Target, 50S ribosomal protein L29 from Planctomycetota: MNIEITDRERELLLDILRDRLGTLREQIHHARTFRFREMLKDMQQVLKELIEKLDAAGQPTAAAGSRTHGESP

Starting binder, a 122-residue nanobody (VHH): QVQLVESGGGLVQPGGSLRLSCAASGFTFSLKAMGWYRQAPGKQRELVARFLAEDITRYADSVKGRFTISGDNAKNTVYLQMNSLKPEDTAVYYCNARFFSYGRGGEVLDYWGQGTQVTVSS

Predicted structure:
């Protein structure tokens, strides 16, 4: 299944997923049962793979034109 | 006002080491938004190393095993440790911050430092 997303959508998704990865890490550290912790680790792996996939889809080219503030000459 | 200030560049012999620093200010610093790129004379800017998340990094194949990206959230600083330097590593190295801004309308912001020169010459 293919879906097209914009750079704006991709960056928003990455921000959301990075935040979820952080909270998930905390849940794993405080998980009280082995089964719950393993479920959370499985979810963590899926999140990491999704982040890597979204990042790879948006690899900038050498001629990137999305300059805003702080641009170097 | 956003600022990314690189430092630590210089002239070094092949096989040497350098550590680059990028001090960030003027925005809510997040290590996971940070990366290093480089541009050699006559070539296009290329990825060297970046965070995908706090514990996930991506490296250019040409630097894997030799370069390490790291950071210190308390100091709003990201680092690039460069070991076993080669003449082909000669370039201007740029610090980058790329992230989604939740301001009106939402937008991708992409900030670059002024760069620091690294020269590897025998």
């Amino acid at each position: 299944m293919n879906i097209e997303i914009t750079d704006r959508e991709r960056e928003l998704l990455l921000d959301i997923l990075r935040d979820r990865l952080g909270t998930l890490r905390e849940q794993i550290h405080h998980a009280r049962t082995f089964r719950f912790r393993e479920m959370l680790k499985d979810m963590q792996q899926v999140l990491k793979e999704l982040i890597e996939k979204l990042d790879a889809a948006g690899q900038p080219t050498a001629a990137a034109g999305s300059r805003t503030h702080g641009e170097s000459p | 006002q956003v600022q990314l200030v690189e430092s630590g560049g210089g002239l070094v012999q092949p096989g040497g080491s350098l550590r680059l620093s990028c001090a960030a200010s003027g925005f809510t610093f997040s290590l996971k938004a940070m990366g290093w790129y480089r541009q050699a004379p006559g070539k296009q800017r290329e990825l060297v190393a970046r965070f995908l998340a706090e514990d996930i990094t991506r490296y250019a194949d040409s630097v894997k095993g030799r370069f390490t990206i790291s950071g210190d959230n308390a100091k709003n600083t990201v680092y690039l440790q460069m070991n076993s330097l080669k003449p082909e590593d000669t370039a201007v190295y740029y610090c980058n911050a790329r992230f989604f801004s939740y301001g009106r309308g939402g937008e991708v912001l992409d900030y670059w430092g002024q760069g620091t020169q690294v020269t590897v010459s025998s």

The site is largely helical and rich in charge. The nanobody's CDR3 loop meets target residues Asp7 to Asp15 and the target's C-terminal tail, while CDR2 reaches target Arg18, Arg25 and Lys48 to Ala56. Numbering is sequential along each chain, and all replacements are in the binder. Every structure is predicted, and the outcomes are computed from those structures rather than measured.

## Design 1: position 98

The replacement p.Arg98Ser removes a CDR3 arginine that forms salt bridges with target Asp7 and Glu11. The design scores below the start. No reliable binding geometry emerges, probably because serine is too short and uncharged to pair with those acids.

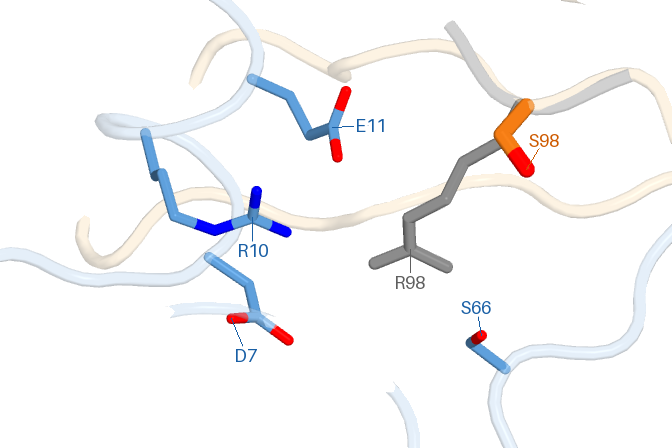
Overlay of p.Arg98Ser on the earlier pose near target Asp7 and Glu11, with the old side chain gray, the new one orange and target residues blue. The close-ups each come from a single predicted structure, whose polar contacts are dashed; only those that persist from model to model count as bonds in the text.

## Design 2: position 100

In CDR3, p.Phe100Met replaces a ring resting against target Arg8, Glu11 and Leu12. Predicted affinity is lower. The binder's placement becomes uncertain, suggesting that a flexible chain covers this patch less well than a flat ring.

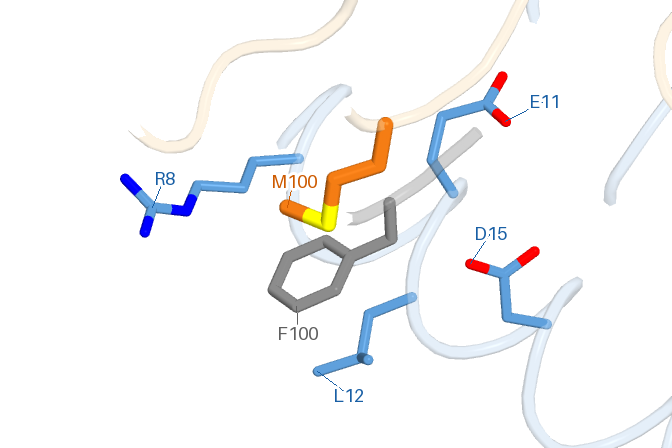
Close-up of p.Phe100Met with target Arg8, Glu11 and Leu12.

## Design 3: position 52

Leu52 of CDR2, changed by p.Leu52Arg, contacts target Glu52 and Asp55 and makes a backbone hydrogen bond to target Arg18. The design ranks worse. It has no dependable pose; a long cation may fit poorly so near that target arginine.

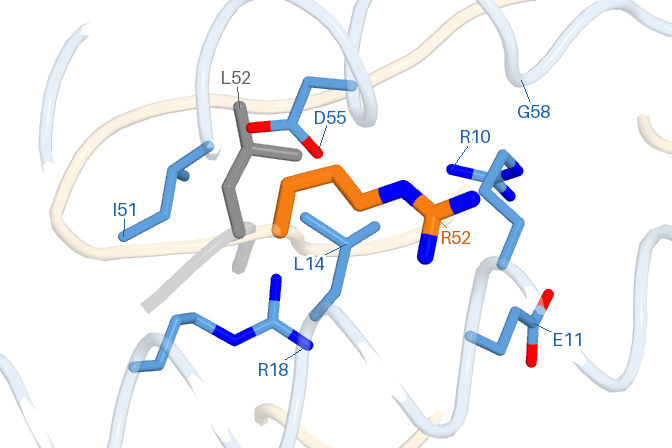
Close-up of p.Leu52Arg with target Arg18, Ile51 and Asp55.

## Design 4: positions 54, 100 and 109

This design combines p.Glu54Tyr, p.Phe100Gln and p.Leu109Phe. The old residues respectively pair with target Arg25, cover the patch around target Leu12 and touch target Thr68. Computed binding goes down. The complex is not confidently modelled, and the loss cannot be assigned to one replacement.

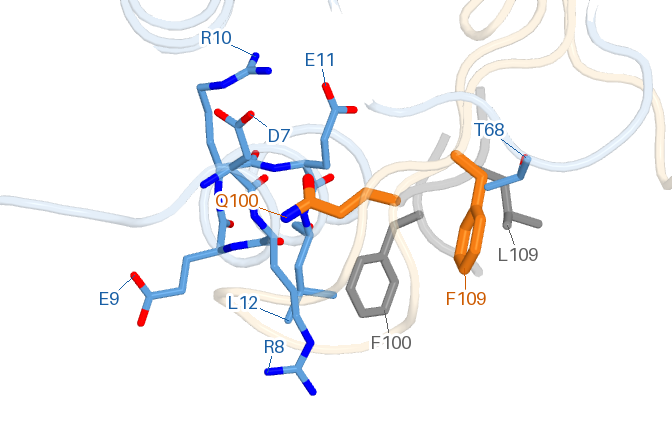
Overlay of p.Phe100Gln and p.Leu109Phe on the earlier pose, with target Arg8, Glu11, Leu12 and Thr68.

## Design 5: position 56

With p.Ile56Tyr, an aromatic ring replaces a CDR2 side chain lying against target Lys48. This scores below the start, still the running best. No trustworthy pose results, perhaps because tyrosine is too bulky here.

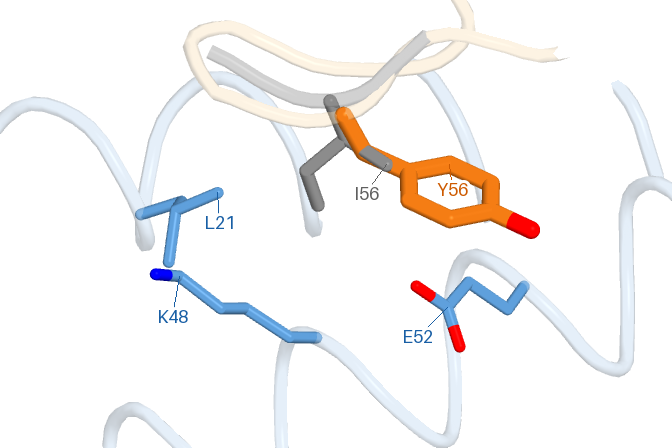
Overlay of p.Ile56Tyr on the earlier pose, with target Leu21, Lys48 and Glu52.

## Design 6: position 53

Ala53 in CDR2 only grazes target Arg18 and Leu21 before p.Ala53Asp. Predicted affinity is higher, and this becomes the running best. Asp53 contacts target Leu21 and forms a salt bridge with target Arg25, the likely source of the gain. The pose also shifts, ending a like-charge approach between binder Arg50 and target Arg18.

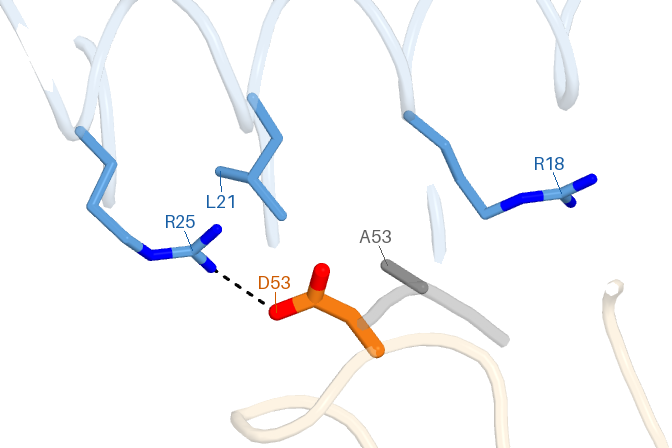
Close-up of p.Ala53Asp with target Arg18, Leu21 and Arg25.

## Design 7: position 100

The replacement p.Phe100Tyr adds a hydroxyl to the ring over target Arg8, Glu11 and Leu12. The design ranks about level with the running best and is not kept. Tyrosine retains those contacts in a shifted pose, so either ring appears to serve.

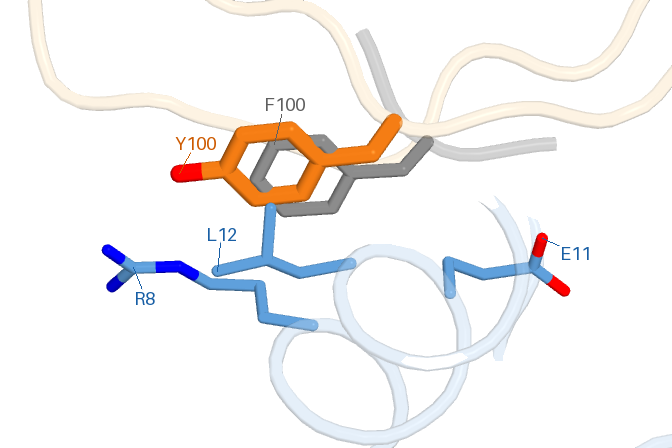
Close-up of p.Phe100Tyr with target Arg8, Glu11 and Leu12.

## Design 8: position 53

Next, p.Asp53Ser removes the carboxylate that sits by target Leu21 and pairs with target Arg25. Computed binding goes down sharply. The pose is no longer reliable, plausibly reflecting the lost salt bridge, although alanine held a pose without it.

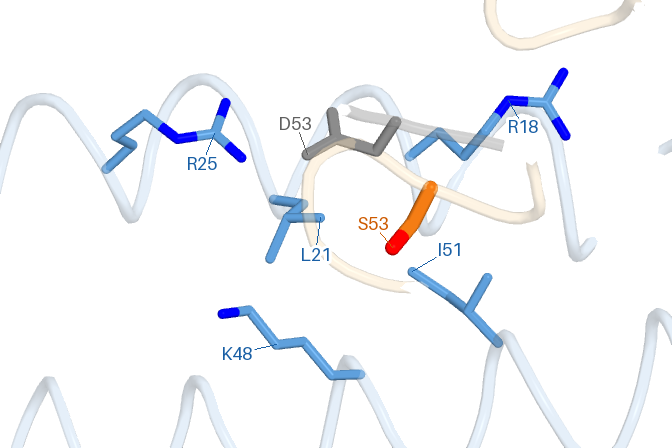
Overlay of p.Asp53Ser on the earlier pose, with target Leu21 and Arg25.

## Design 9: position 58

Arg58 of CDR2, the subject of p.Arg58Trp, pairs with target Asp55 and touches target Ala56. The design ranks worse. The binder shifts, and tryptophan instead meets target His69 in the tail, apparently a poor exchange for the charge pair.

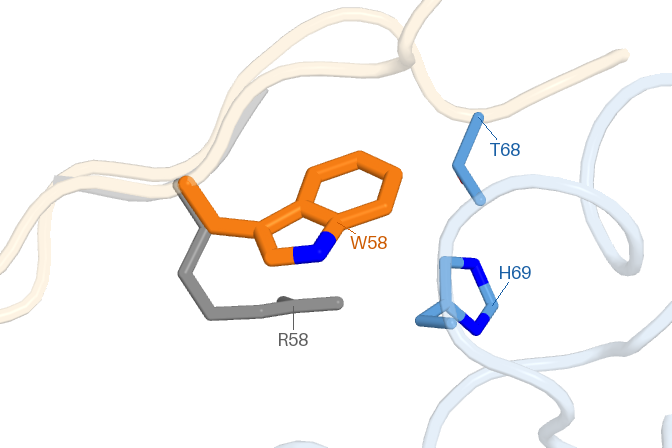
Close-up of p.Arg58Trp with target Thr68 and His69, the old binder overlaid on the new pose.

## Design 10: positions 99, 100 and 111

CDR3 receives p.Phe99Tyr, p.Phe100Asn and p.Tyr111Met. Phe99 brushes target Glu11, Phe100 covers its usual patch, and Tyr111 has no consistent partner. Predicted affinity is lower. In a shifted pose, Asn100 only skims the patch, while Tyr99 and Met111 make no stable contact. Losing the ring at 100 is a plausible cause but is not isolated.

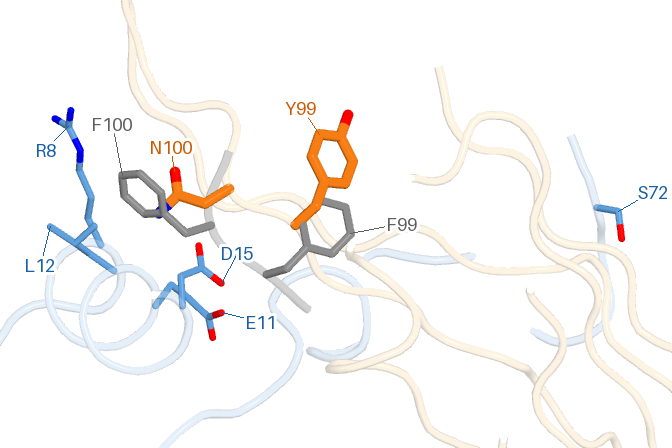
Close-up of p.Phe100Asn and p.Phe99Tyr with target Arg8, Glu11 and Leu12.

## Design 11: position 55

In CDR2, p.Asp55Gly removes a side chain bridging target Arg25 and Lys48. This scores far below the running best. The binder cannot be placed with confidence; lost charge pairing and a looser backbone may both contribute.

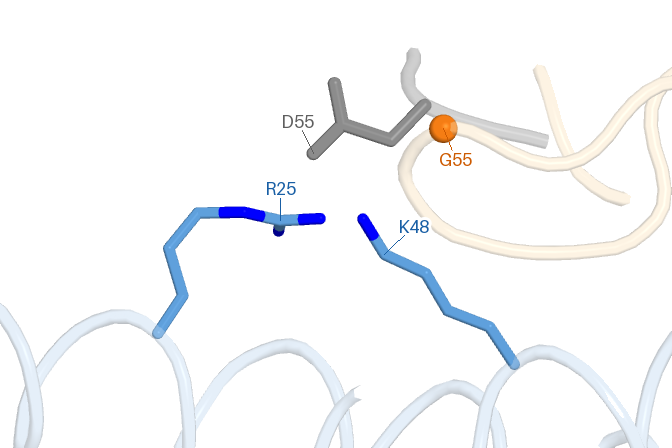
Overlay of p.Asp55Gly on the earlier pose, with target Arg25 and Lys48.

## Design 12: position 56

The replacement p.Ile56Val shortens a side chain that now touches target Leu21, Lys48, Ile51 and Glu52. Computed binding goes up, giving a new running best. Valine stays against target Lys48 and Glu52, while the pose shifts and binder Asp55 loses its bridge to target Lys48. These contacts do not explain the gain, though the tyrosine result also suggests limited room.

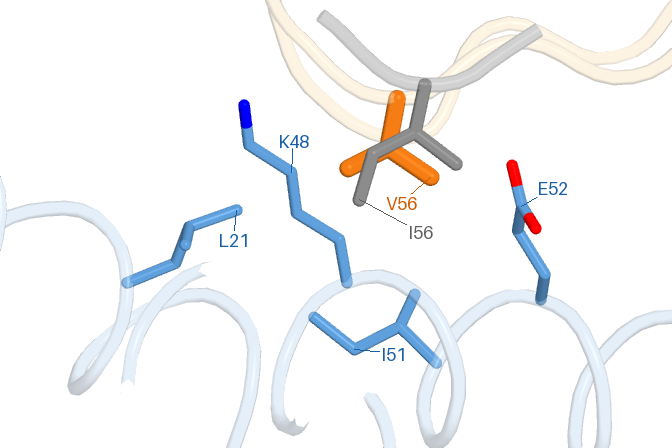
Close-up of p.Ile56Val with target Leu21, Lys48, Ile51 and Glu52.

## Design 13: positions 31, 99 and 107

Here p.Leu31Ile in CDR1 joins p.Phe99Tyr and p.Glu107Val in CDR3. Leu31 grazes target Arg18, Phe99 grazes target Glu11, and Glu107 has no regular partner. The design ranks worse. No new side chain engages the target consistently, and the pose moves. Binder Lys32 gains a bridge to target Asp15, but Gly105, Gly106 and Val108 release target Arg8, which may account for the decline.

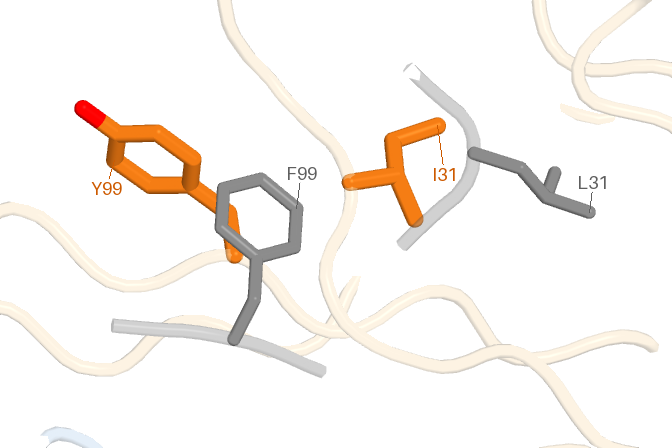
Close-up of p.Leu31Ile and p.Phe99Tyr, the old binder overlaid on the new pose, with no target residue near enough to draw.

## Design 14: position 58

With p.Arg58Gln, a neutral amide replaces the arginine that contacts target Glu52 and Ala56 and pairs with target Asp55. Predicted affinity is much lower. No convincing pose remains, which, together with the tryptophan result, points to a need for positive charge.

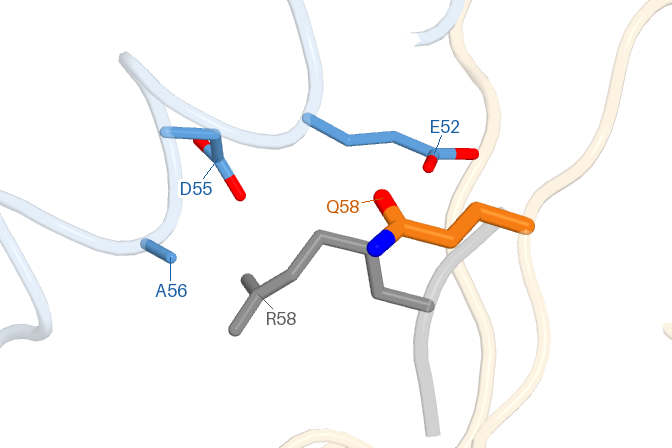
Close-up of p.Arg58Gln with target Glu52, Asp55 and Ala56.

## Design 15: position 33

Ala33 in CDR1 lightly touches target Arg18 before p.Ala33Asn. Computed binding goes down steeply. Asparagine finds no lasting contact, and in the shifted pose binder Arg50 loses its bridge to target Asp55 and again approaches target Arg18. The larger side chain may disturb how the loops sit.

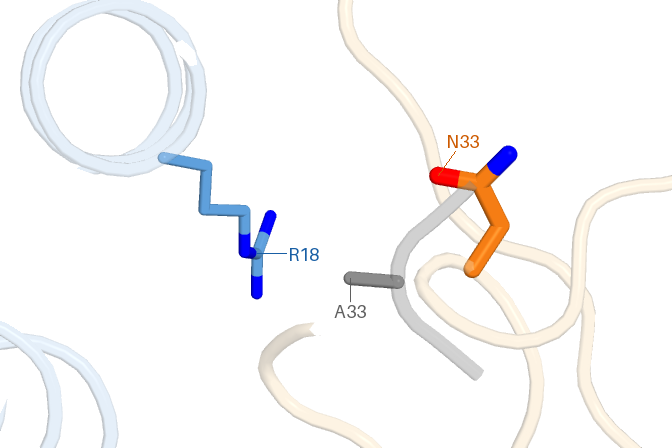
Close-up of p.Ala33Asn with target Arg18.

## Design 16: position 107

The replacement p.Glu107Asp shortens a CDR3 acid with no persistent target contact. The ranking is essentially unchanged, and the running best stays. Aspartate only brushes target Arg8, consistent with a peripheral position.

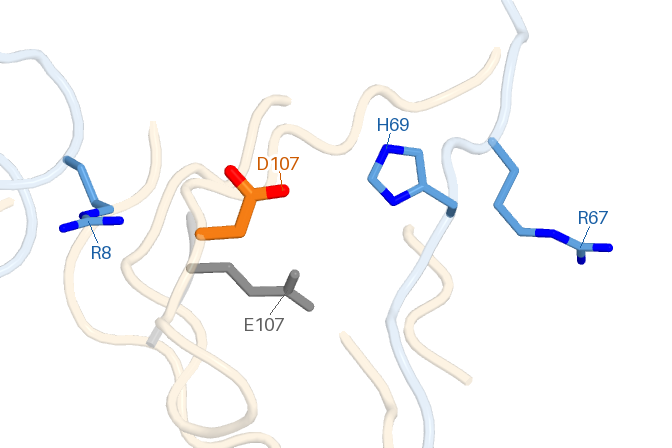
Close-up of p.Glu107Asp with target Arg8, Arg67 and His69.

## Design 17: positions 30, 32 and 100

This design combines p.Ser30Arg and p.Lys32Pro in CDR1 with p.Phe100Tyr. Ser30 has no stable partner, Lys32 grazes target Arg18, and Phe100 lies against target Arg8, Glu11 and Leu12. It scores above the running best, and all three replacements carry forward.

Arg30 forms a salt bridge with target Asp15, despite nearing target Arg18. Pro32 still grazes that arginine, Ala33 settles against it, and Tyr100 contacts target Glu11 and Leu12. Tyrosine alone made little difference earlier, so the CDR1 changes are the likelier cause, though neither is isolated.

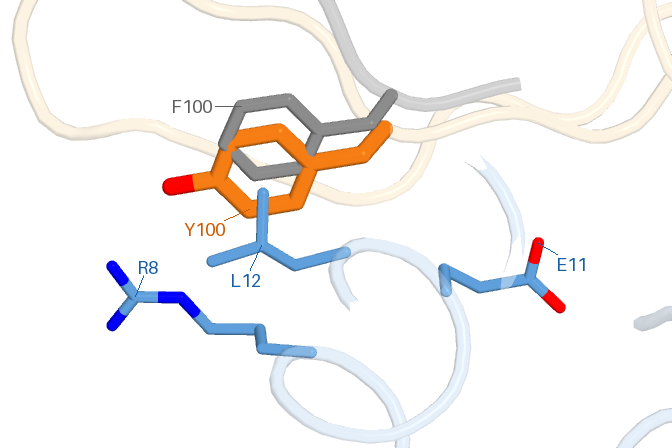
Close-up of p.Phe100Tyr with target Arg8, Glu11 and Leu12.

## Design 18: position 53

In p.Asp53Asn, an amide replaces the acid that touches target Leu21 and pairs with target Arg25. The design ranks far worse. Its pose is unreliable despite the similar side-chain shape, suggesting that the charge matters.

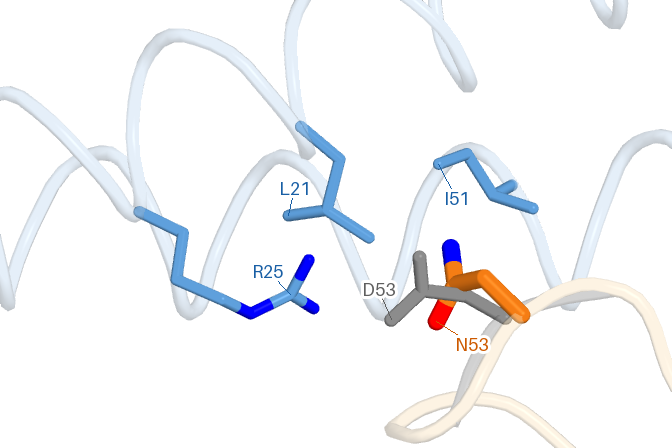
Overlay of p.Asp53Asn on the earlier pose, with target Leu21 and Arg25.

## Overall best and target preferences

Design 17 is the overall best, carrying p.Ser30Arg, p.Lys32Pro, p.Ala53Asp, p.Ile56Val and p.Phe100Tyr. It ranks far better than the start, and its interface is confidently predicted.

Final sequence: QVQLVESGGGLVQPGGSLRLSCAASGFTFRLPAMGWYRQAPGKQRELVARFLDEDVTRYADSVKGRFTISGDNAKNTVYLQMNSLKPEDTAVYYCNARFYSYGRGGEVLDYWGQGTQVTVSS

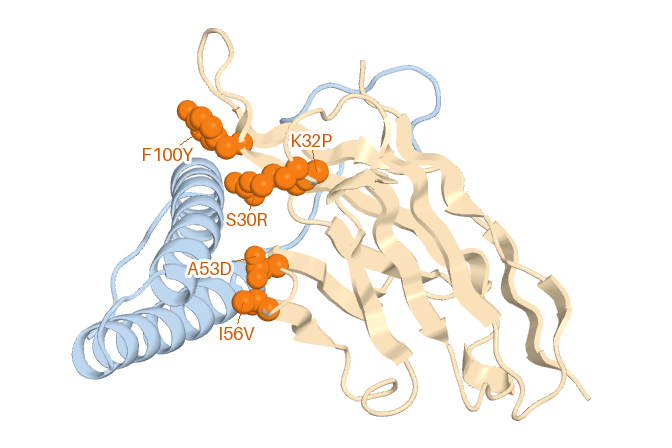
The final complex, with the target pale blue, the binder pale orange and side chains that differ from the start as orange spheres.

The predictions favor a binder that matches the target's charges locally. Acids at binder positions 53 and 55, alongside Glu54, face target Arg25. Binder Arg58 pairs with target Asp55, and Arg98 with target Asp7 and Glu11. Arg30 may add a useful bridge to target Asp15.

Between these charge pairs, the models prefer phenylalanine or tyrosine at binder position 100 over target Glu11 and Leu12, a compact valine at 56, leucine at 52 and alanine at 33. They disfavor neutralizing positions 53, 55, 58 or 98, removing the ring at 100, and placing larger side chains at 33, 52 or 56. Changes that pull the backbone of binder Gly105 and Gly106 away from target Arg8 also appear best avoided.